The chemical problem here was a strand that presented two kinds of surface at once. On the target, K66, E67 and K68 put charges side by side, and V69, L70 and M71 followed directly with greasy side chains. K33 and H31 sat on neighbouring strands. A binder had to answer the lysines with acid, cover the hydrophobic stretch, and do both from one small surface.

The target was the major sperm protein, isoform alpha, a nematode protein whose filaments drive the crawling of sperm. The sequence may be one domain of it.

Target sequence: MAQSVPPGDINTQPSQKIVFNAPYDDKHTYHIKITNAGGRRIGWAIKTTNMRRLSVDPPCGVLDPKEKVLMAVSCDTFNAATEDLNNDRITIEWTNTPDGAAKQFRREWFQGDGMVRRKNLPIEYNL

The binder was a nanobody, a single antibody domain that reaches its target mostly through three loops, CDR1 to CDR3. Its residues are numbered straight along the chain.

Starting binder sequence: QVQLQESGGGLVQAGGSLRLSCAVSGSSFRILLMGWYRQAPGKQREFVASIDDYGEESYRDSVKGRFTISRDNAKNTVYLQMNSLKPEDTAVYYCNAFVPLLPDGNKLKEYWGQGTQVTVSS

This is the structural model for those sequences.
Amino acid sequence: MAQSVPPGDINTQPSQKIVFNAPYDDKHTYHIKITNAGGRRIGWAIKTTNMRRLSVDPPCGVLDPKEKVLMAVSCDTFNAATEDLNNDRITIEWTNTPDGAAKQFRREWFQGDGMVRRKNLPIEYNL
Amino acid sequence: QVQLQESGGGLVQAGGSLRLSCAVSGSSFRILLMGWYRQAPGKQREFVASIDDYGEESYRDSVKGRFTISRDNAKNTVYLQMNSLKPEDTAVYYCNAFVPLLPDGNKLKEYWGQGTQVTVSS
């Protein structure tokens, strides 16, 4: 089984942070391009810090080496005067798929002893 | 009603060339990422090549240098020029596109074509 091999890198665009701009009285959606920069197929999934206002689509998937996907990141309406705008982030997790696995995301790939890598993209809310 | 229509598949001798085309209809918006995938009998669908709205190309290693992806934004069409074809390139080739459904790109959907058969004889 190849699950003991560390997963290779991903690249994202944007690479450092996600920026939303006021006003927040309408839904905002931006796209993140995720690239498997490694040499092995990966499963990937998203975690967010604030599921009440942040959503992603698709929330998970499988990427062959050098394959790209576009993932929407959305911010629902909220009252910027009353909510905590600090410490929001999107975390991309990824791990190698088992040899022979179908190209269909399986959550259990993240629950074994194989290495899981993570990349954080902080959310910046301009006022 | 967005539709993707592949063409250009067929039977070719090893070492030969084919050019695949995929036209995207039903959207007037710029398509953000277009690509080609392939599936041989008994195998999983695999990534072949992609090109984004800035023209950045990506290729699976086994086709890099032999295949060239390109796009015509005016026609919303993606092409795959396949040179130096090998029997292992035999597969159904699928077009894929991430198409905006709203003017500012806020609603994005992934679409797949029906596929075109490429057969490379030895």
């Amino acid at each position: 089984m190849a699950q003991s091999v560390p997963p290779g890198d991903i690249n994202t665009q944007p690479s450092q942070k996600i920026v939303f701009n006021a006003p927040y009285d309408d839904k905002h959606t931006y796209h993140i391009k995720i690239t498997n920069a490694g040499g092995r197929r990966i499963g990937w999934a998203i975690k967010t810090t604030n599921m009440r206002r942040l959503s992603v689509d698709p929330p998970c998937g499988v990427l062959d080496p050098k394959e790209k996907v576009l993932m929407a990141v959305s911010c629902d309406t909220f009252n910027a005067a009353t909510e905590d705008l600090n410490n929001d982030r999107i975390t991309i997790e990824w791990t190698n798929t088992p040899d022979g696995a179908a190209k269909q995301f399986r959550r259990e790939w993240f629950q074994g002893d194989g290495m899981v890598r993570r990349k954080n993209l902080p959310i910046e809310y301009n006022l | 009603q967005v539709q993707l229509q592949e063409s250009g598949g067929g039977l070719v001798q090893a070492g030969g060339s084919l050019r695949l085309s995929c036209a995207v209809s039903g959207s007037s918006f710029r398509i953000l990422l277009m690509g080609w995938y392939r599936q041989a009998p008994g195998k999983q669908r695999e990534f072949v090549a992609s090109i984004d709205d800035y023209g950045e190309e990506s290729y699976r290693d086994s086709v890099k240098g032999r295949f060239t992806i390109s796009r015509d934004n005016a026609k919303n069409t993606v092409y795959l020029q396949m040179n130096s074809l090998k029997p292992e390139d035999t597969a159904v080739y699928y077009c894929n596109a991430f198409v905006p459904l709203l003017p500012d790109g806020n609603k994005l959907k992934e679409y797949w074509g029906q596929g075109t058969q490429v057969t490379v004889s030895s």

In the starting model, the binder's L32 and L33 (CDR1) and F98 and L108 (CDR3) covered the target's L70 and its surroundings. In CDR2, D52 paired with K33, E56 paired with K68, and S58 hydrogen-bonded to the backbone of K66. The framework helped too: Y37 met E67, F47 lay along D64, K66 and E67, and Q44 held the loop at A101 to K103. Every verdict on binding below is a prediction resting on a modelled interface, and the structures are computed too; nothing was measured.

The first variant was S58N+F98Y. S58 made that hydrogen bond to the K66 backbone, and F98 packed against V69 and L70. S58N+F98Y against the running best: predicted far worse. The model settled on no reliable placement, so there were no new contacts to read. Asparagine is bulkier than serine and may have fitted poorly beside K66, but the pair could not be separated.

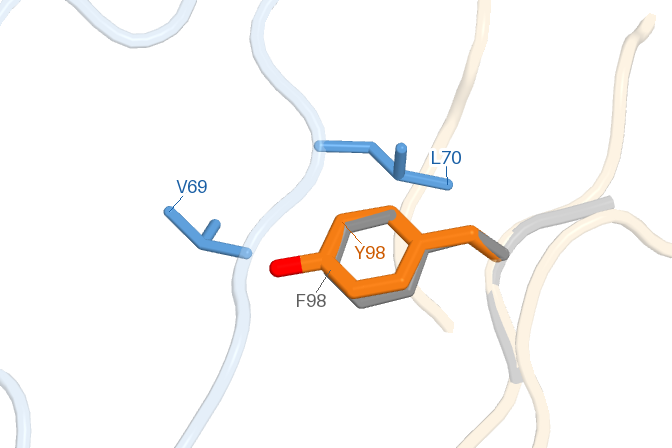
The F98Y substitution laid onto the earlier pose, with the old side chain in gray, the new one in orange and the target's V69 and L70 in blue. These views use one predicted model apiece and draw its polar contacts as dashes; the discussion ignores those that don't recur across predictions.

Next came L33E+G105Y. L33 packed on K68 and L70, while G105, in CDR3, only brushed H31. The predicted affinity of this variant, set against the running best, came out far behind. Again no dependable pose emerged. One plausible reason is that L33E put a charge where a greasy side chain had been covering L70; the bulk of the new tyrosine may also have mattered.

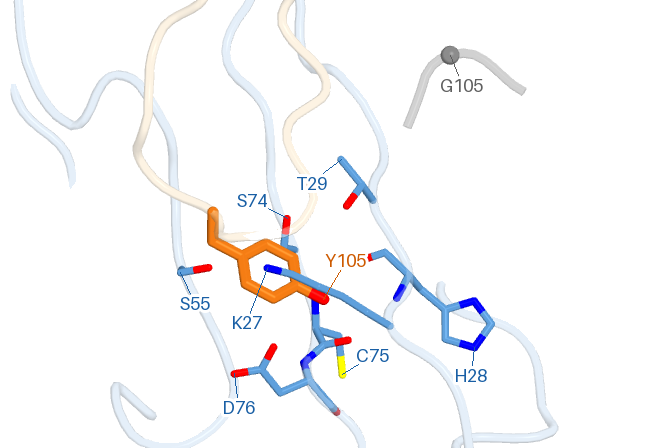
G105Y laid onto the earlier pose, near the target's K27, H28, T29, S55, S74, C75 and D76.

Then Y54E+F98Y. Y54, in CDR2, had no lasting contact with the target; F98 was still on V69 and L70. With these two introduced, what the model showed was far tighter predicted binding, and the variant became the running best. Y98 kept the packing on V69 and L70, and E54 still touched nothing steadily. The contacts therefore don't explain the gain. An added negative charge facing a lysine-rich surface may have helped from a distance, but neither substitution was tested alone.

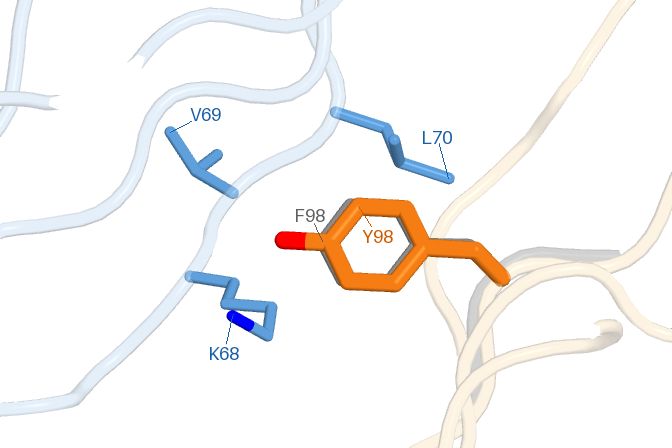
F98Y in the modelled complex, with the target's K68, V69 and L70.

From here on, E54 and Y98 were part of the background. D52W+S58Q was built on it, changing the partner of K33 and the partner of the K66 backbone. Once both were made, the predicted interaction with the target was severely undermined, with no trustworthy pose. Tryptophan carries no charge to offer K33, which may be part of the reason.

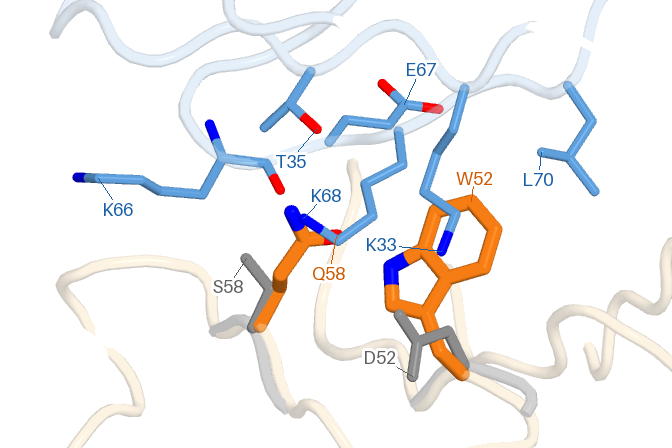
D52W and S58Q laid onto the earlier pose, with the target's K33, T35, K66, E67, K68 and L70.

L32F+S50A+Y59R came next. L32 packed on L70; S50 and Y59, both in CDR2, lightly grazed K68 and K66. Predicted engagement of the target waned sharply. The binder shifted to a different pose, in which F32 had no steady contact, A50 packed on H31, and R59 only skimmed D57. Arginine near K66 would have set like charges together, perhaps favouring the shift, though three changes at once leave the cause open.

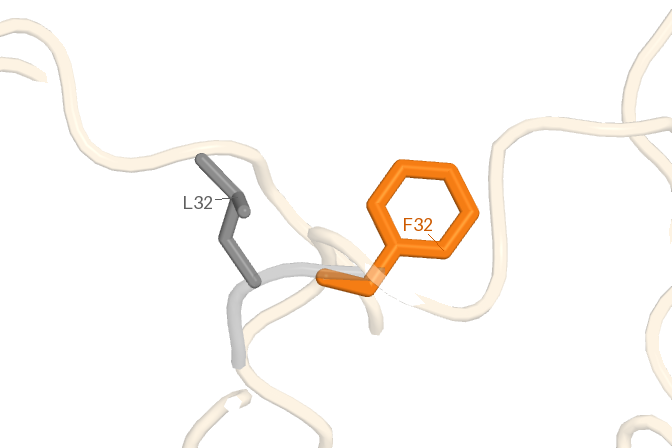
L32F with the old binder laid onto the new pose; no target residue lies close enough to be drawn.

L32M+Y98L altered two residues that both packed on L70, with Y98 also reaching V69. L32M+Y98L against the running best: predicted about equivalent, so the running best stayed as it was. M32 and L98 both packed on L70, though the contact with V69 was gone. Elsewhere D52 gained a salt bridge with K68, D53 one with K33, and E54 a hydrogen bond to Q13. The likely reading is that one nonpolar side chain could stand in for another here.

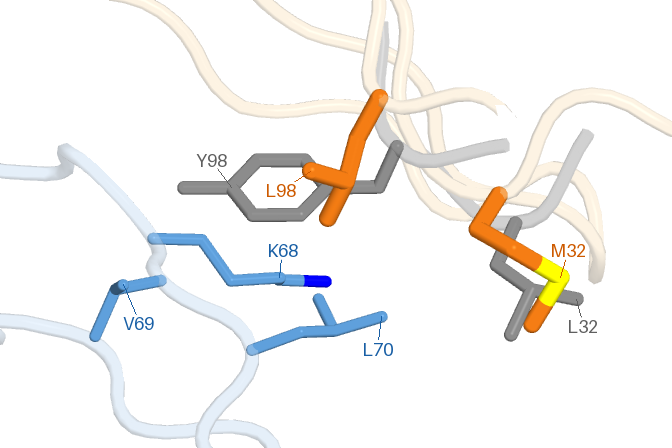
L32M and Y98L, with the target's K68, V69 and L70.

D53N+S58Y+L108Y touched three places. D53 had no steady contact, S58 held the K66 backbone, and L108 packed on H31 and L70. The predicted affinity came out far behind the running best, without a reliable pose. Tyrosine is much larger than serine, so crowding near K66 is a fair suspicion, but not an isolated one.

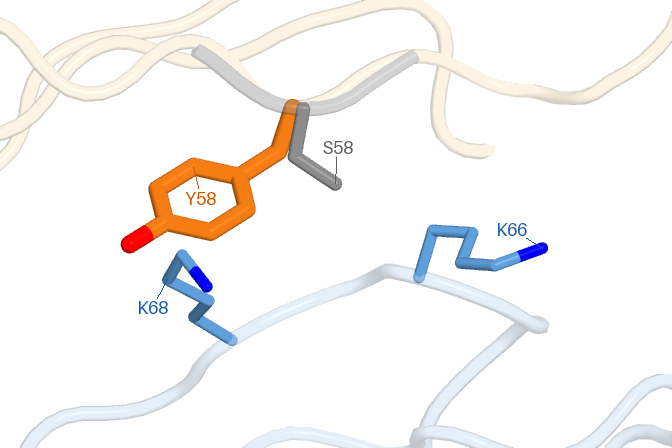
S58Y laid onto the earlier pose, with the target's K66 and K68.

E56D+P103G shortened the acid that paired with K68 and replaced a CDR3 proline that had no steady contact. With these introduced, the model showed looser predicted binding, a plain loss. D56 kept its salt bridge with K68, and G103 still touched nothing steadily. D52 gained a salt bridge with K68, and N106 a backbone hydrogen bond to H31, while Y98 lost V69. Glycine is more flexible than proline, so a looser CDR3 may have contributed.

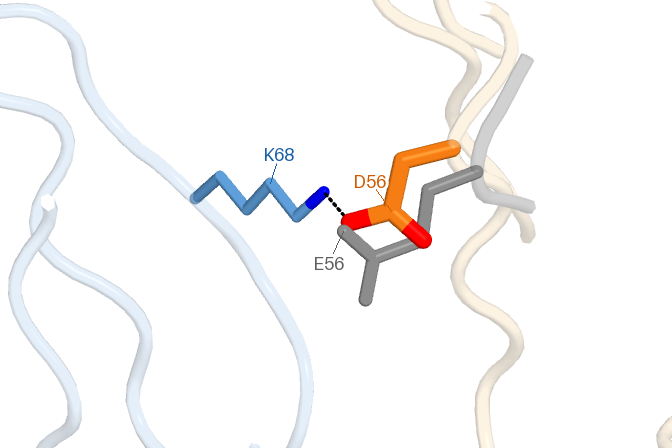
E56D, with the target's K68.

E56Q+K107N kept the length of the side chain at 56 but removed its charge, and changed a CDR3 lysine that had no steady contact. Once this was done, the predicted interaction was badly undermined. The binder took up a different pose. Q56 hydrogen-bonded to K68, and N107 hydrogen-bonded to N21 and to the backbone of V19 while packing on Y30. Giving up the charge pairing with K68 may have cost more than the new polar contacts returned.

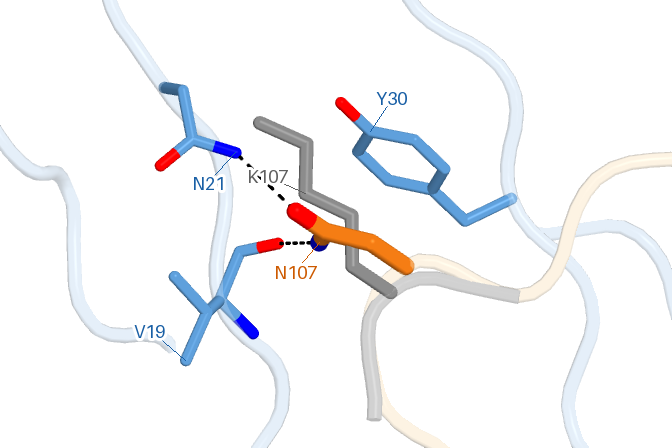
K107N with the old binder laid onto the new pose, near the target's V19, N21 and Y30.

S50D+D53E put more acid into CDR2, at a residue that grazed K68 and one with no steady contact. Predicted engagement waned greatly. Yet D50 formed a salt bridge with K68 and hydrogen-bonded to its backbone, E53 formed a salt bridge with K33, and S58 packed on K66 and hydrogen-bonded to K68. Against that, D61 lost a salt bridge with K66, and Y98 lost V69. The contact list doesn't account for so large a drop; it does warn against counting salt bridges.

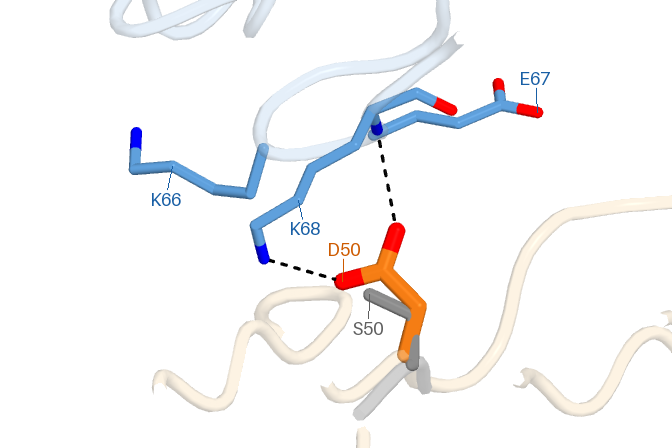
S50D, with the target's K66, E67 and K68.

D52N+E56A+N106D removed the acids that paired with K33 and K68, and added one at N106, which lightly touched T29 and H31. D52N+E56A+N106D against the running best: predicted far worse, with no dependable pose. Losing two negative charges opposite lysines is the likeliest reason, though N106D was in the mix.

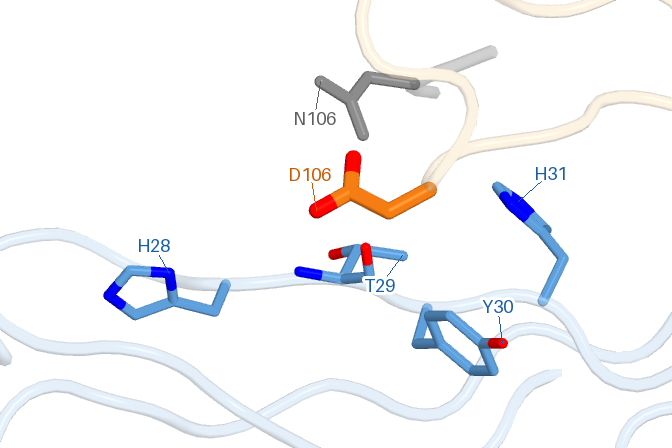
N106D laid onto the earlier pose, with the target's H28, T29, Y30 and H31.

S50D+S58F+Y98Q changed the residue near K68, the one bonded to the K66 backbone, and the aromatic packed on V69 and L70. The predicted affinity came out far behind, and no pose could be trusted. Phenylalanine cannot replace serine's side-chain hydrogen bond, and glutamine is a more polar cover for V69 and L70; either could have hurt.

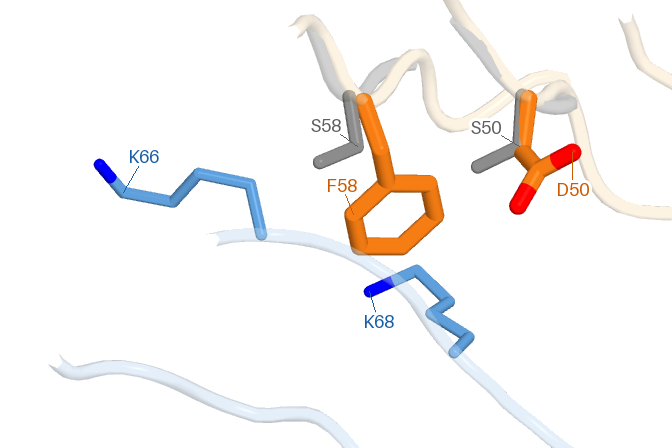
S50D and S58F laid onto the earlier pose, with the target's K66 and K68.

D52W+D53Y+G105T replaced the acid on K33, its neighbour without a steady contact, and a glycine whose backbone hydrogen-bonded to H31. The model showed far looser predicted binding, again without a firm placement. Two negative charges had gone from a loop facing lysines, a likely but unproven cause.

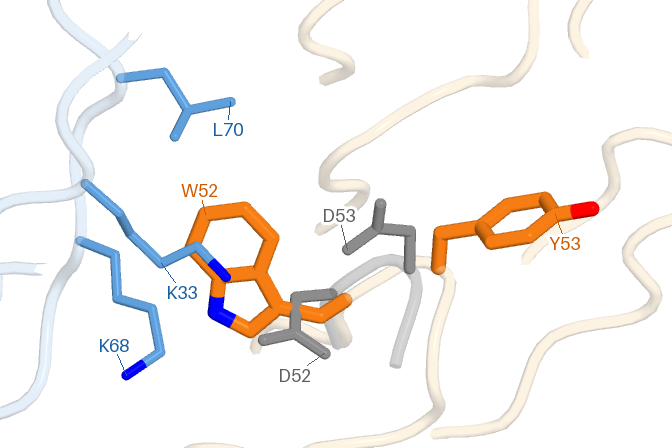
D52W and D53Y laid onto the earlier pose, with the target's K33, K68 and L70.

S58R+L108R put arginine at the K66 backbone contact and at the leucine covering H31 and L70. Once made, the predicted interaction was severely undermined, with no reliable pose. Positive charge beside K66 and K68 would be expected to repel, and arginine is a poor match for L70.

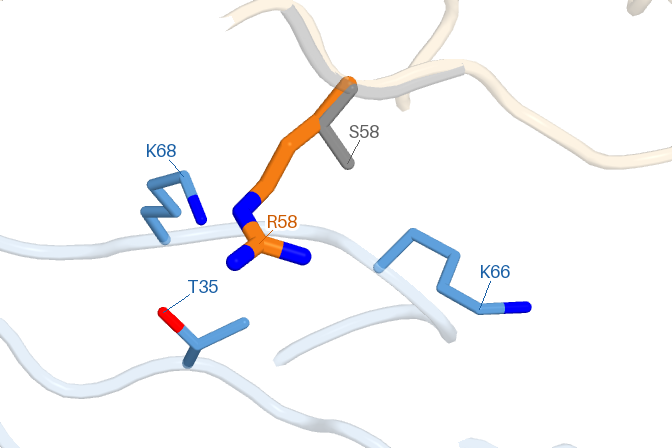
S58R laid onto the earlier pose, with the target's T35, K66 and K68.

G105K+N106D altered the glycine bonded to H31 through its backbone and the asparagine brushing T29 and H31. Predicted engagement waned greatly. K105 had no steady contact, while D106 formed a salt bridge with K27 and packed on K27 and T29. The G105 bond to H31 and the D61 salt bridge with K66 were lost, which may have outweighed the new pairing.

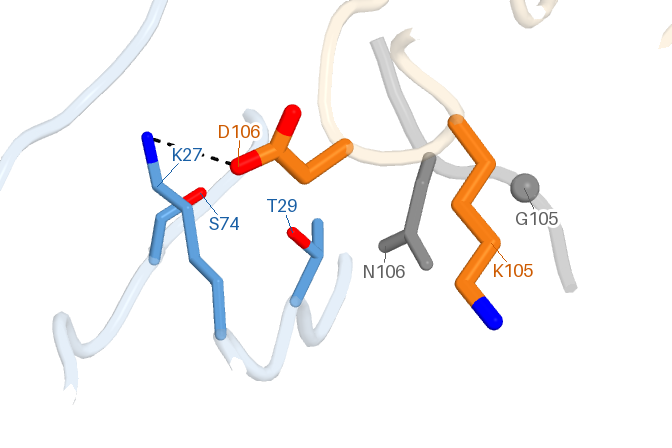
G105K and N106D with the old binder laid onto the new pose, near the target's K27, T29 and S74.

D52R+E56Y+S58E changed all three main CDR2 contacts: those with K33, K68 and the K66 backbone. D52R+E56Y+S58E against the running best: predicted far worse, and no pose held up. D52R set a positive charge towards K33, a probable source of repulsion, although the three effects could not be untangled.

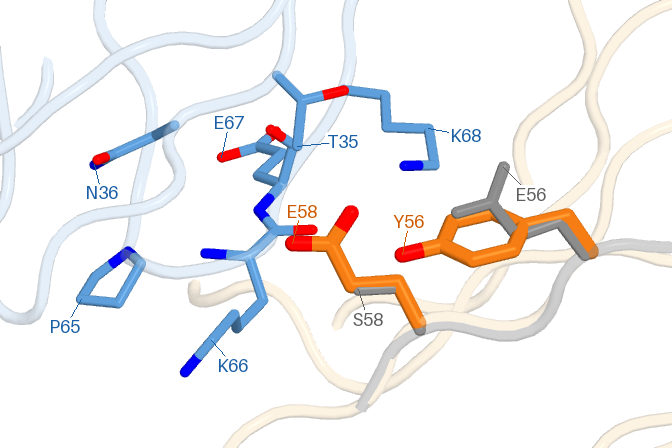
E56Y and S58E laid onto the earlier pose, with the target's T35, N36, P65, K66, E67 and K68.

E56D+P100L+E110R revisited the acid on K68 and changed two CDR3 residues that had no steady contact. The predicted affinity came out ahead of the running best, a plain gain, and the variant replaced it. D56 kept the salt bridge with K68, L100 still had no steady contact, and R110 formed a new one with E67. L108 exchanged H31 for M71. Replacing a negative charge near E67 with a positive one is the most readable reason, but not a proven one.

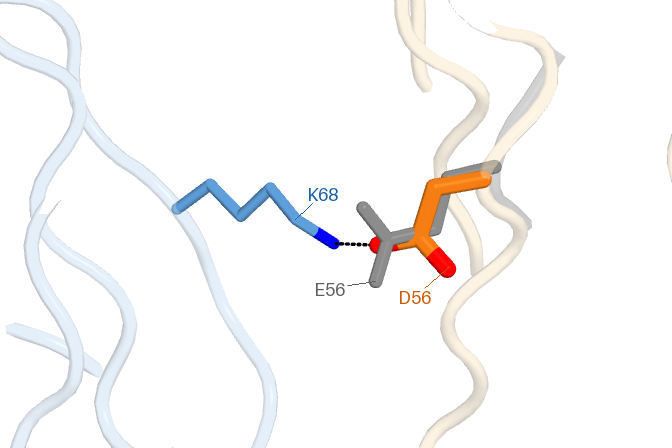
E56D, with the target's K68.

That variant was the overall best, predicted far better than the start. It carried Y54E, E56D, F98Y, P100L and E110R.

Final binder sequence: QVQLQESGGGLVQAGGSLRLSCAVSGSSFRILLMGWYRQAPGKQREFVASIDDEGDESYRDSVKGRFTISRDNAKNTVYLQMNSLKPEDTAVYYCNAYVLLLPDGNKLKRYWGQGTQVTVSS

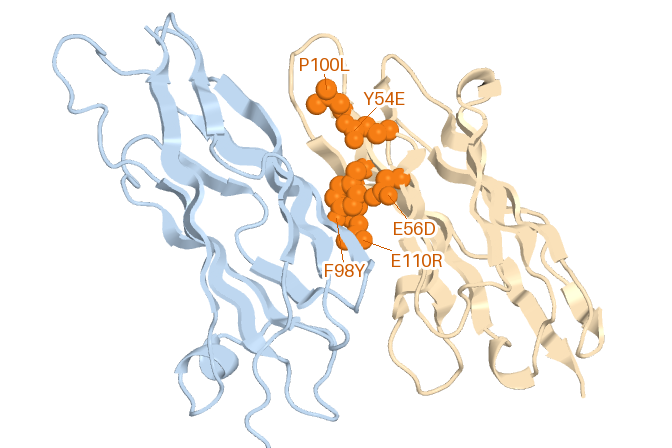
The whole final complex, with the target in pale blue, the binder in pale orange, and the side chains that differ from the start as orange spheres.

So what did this target want, as far as the predictions go? They favored acid opposite the lysines: D52 for K33, and a glutamate or aspartate at 56 for K68. Every variant that removed either charge fell far behind, always with other changes alongside. Aspartate at 56 appeared in one loss and one gain, so its own effect stayed unknown.

They favored keeping S58, which bonded to the K66 backbone. Asparagine, glutamine, tyrosine, phenylalanine, arginine and glutamate all appeared there in much weaker variants, though never alone. All are larger than serine, so space may be tight.

Over V69 and L70, they favored nonpolar or aromatic cover from positions 32, 33, 98 and 108. Methionine at 32 with leucine at 98 held level; charge at 33 or 108 came with large losses. Near E67, arginine at 110 looked promising, alongside the framework's Y37.

The cautions were to avoid positive charge facing K33 and K66, to leave S50, G105 and N106 alone unless a change can be tested singly, and not to assume that an extra salt bridge means a better binder.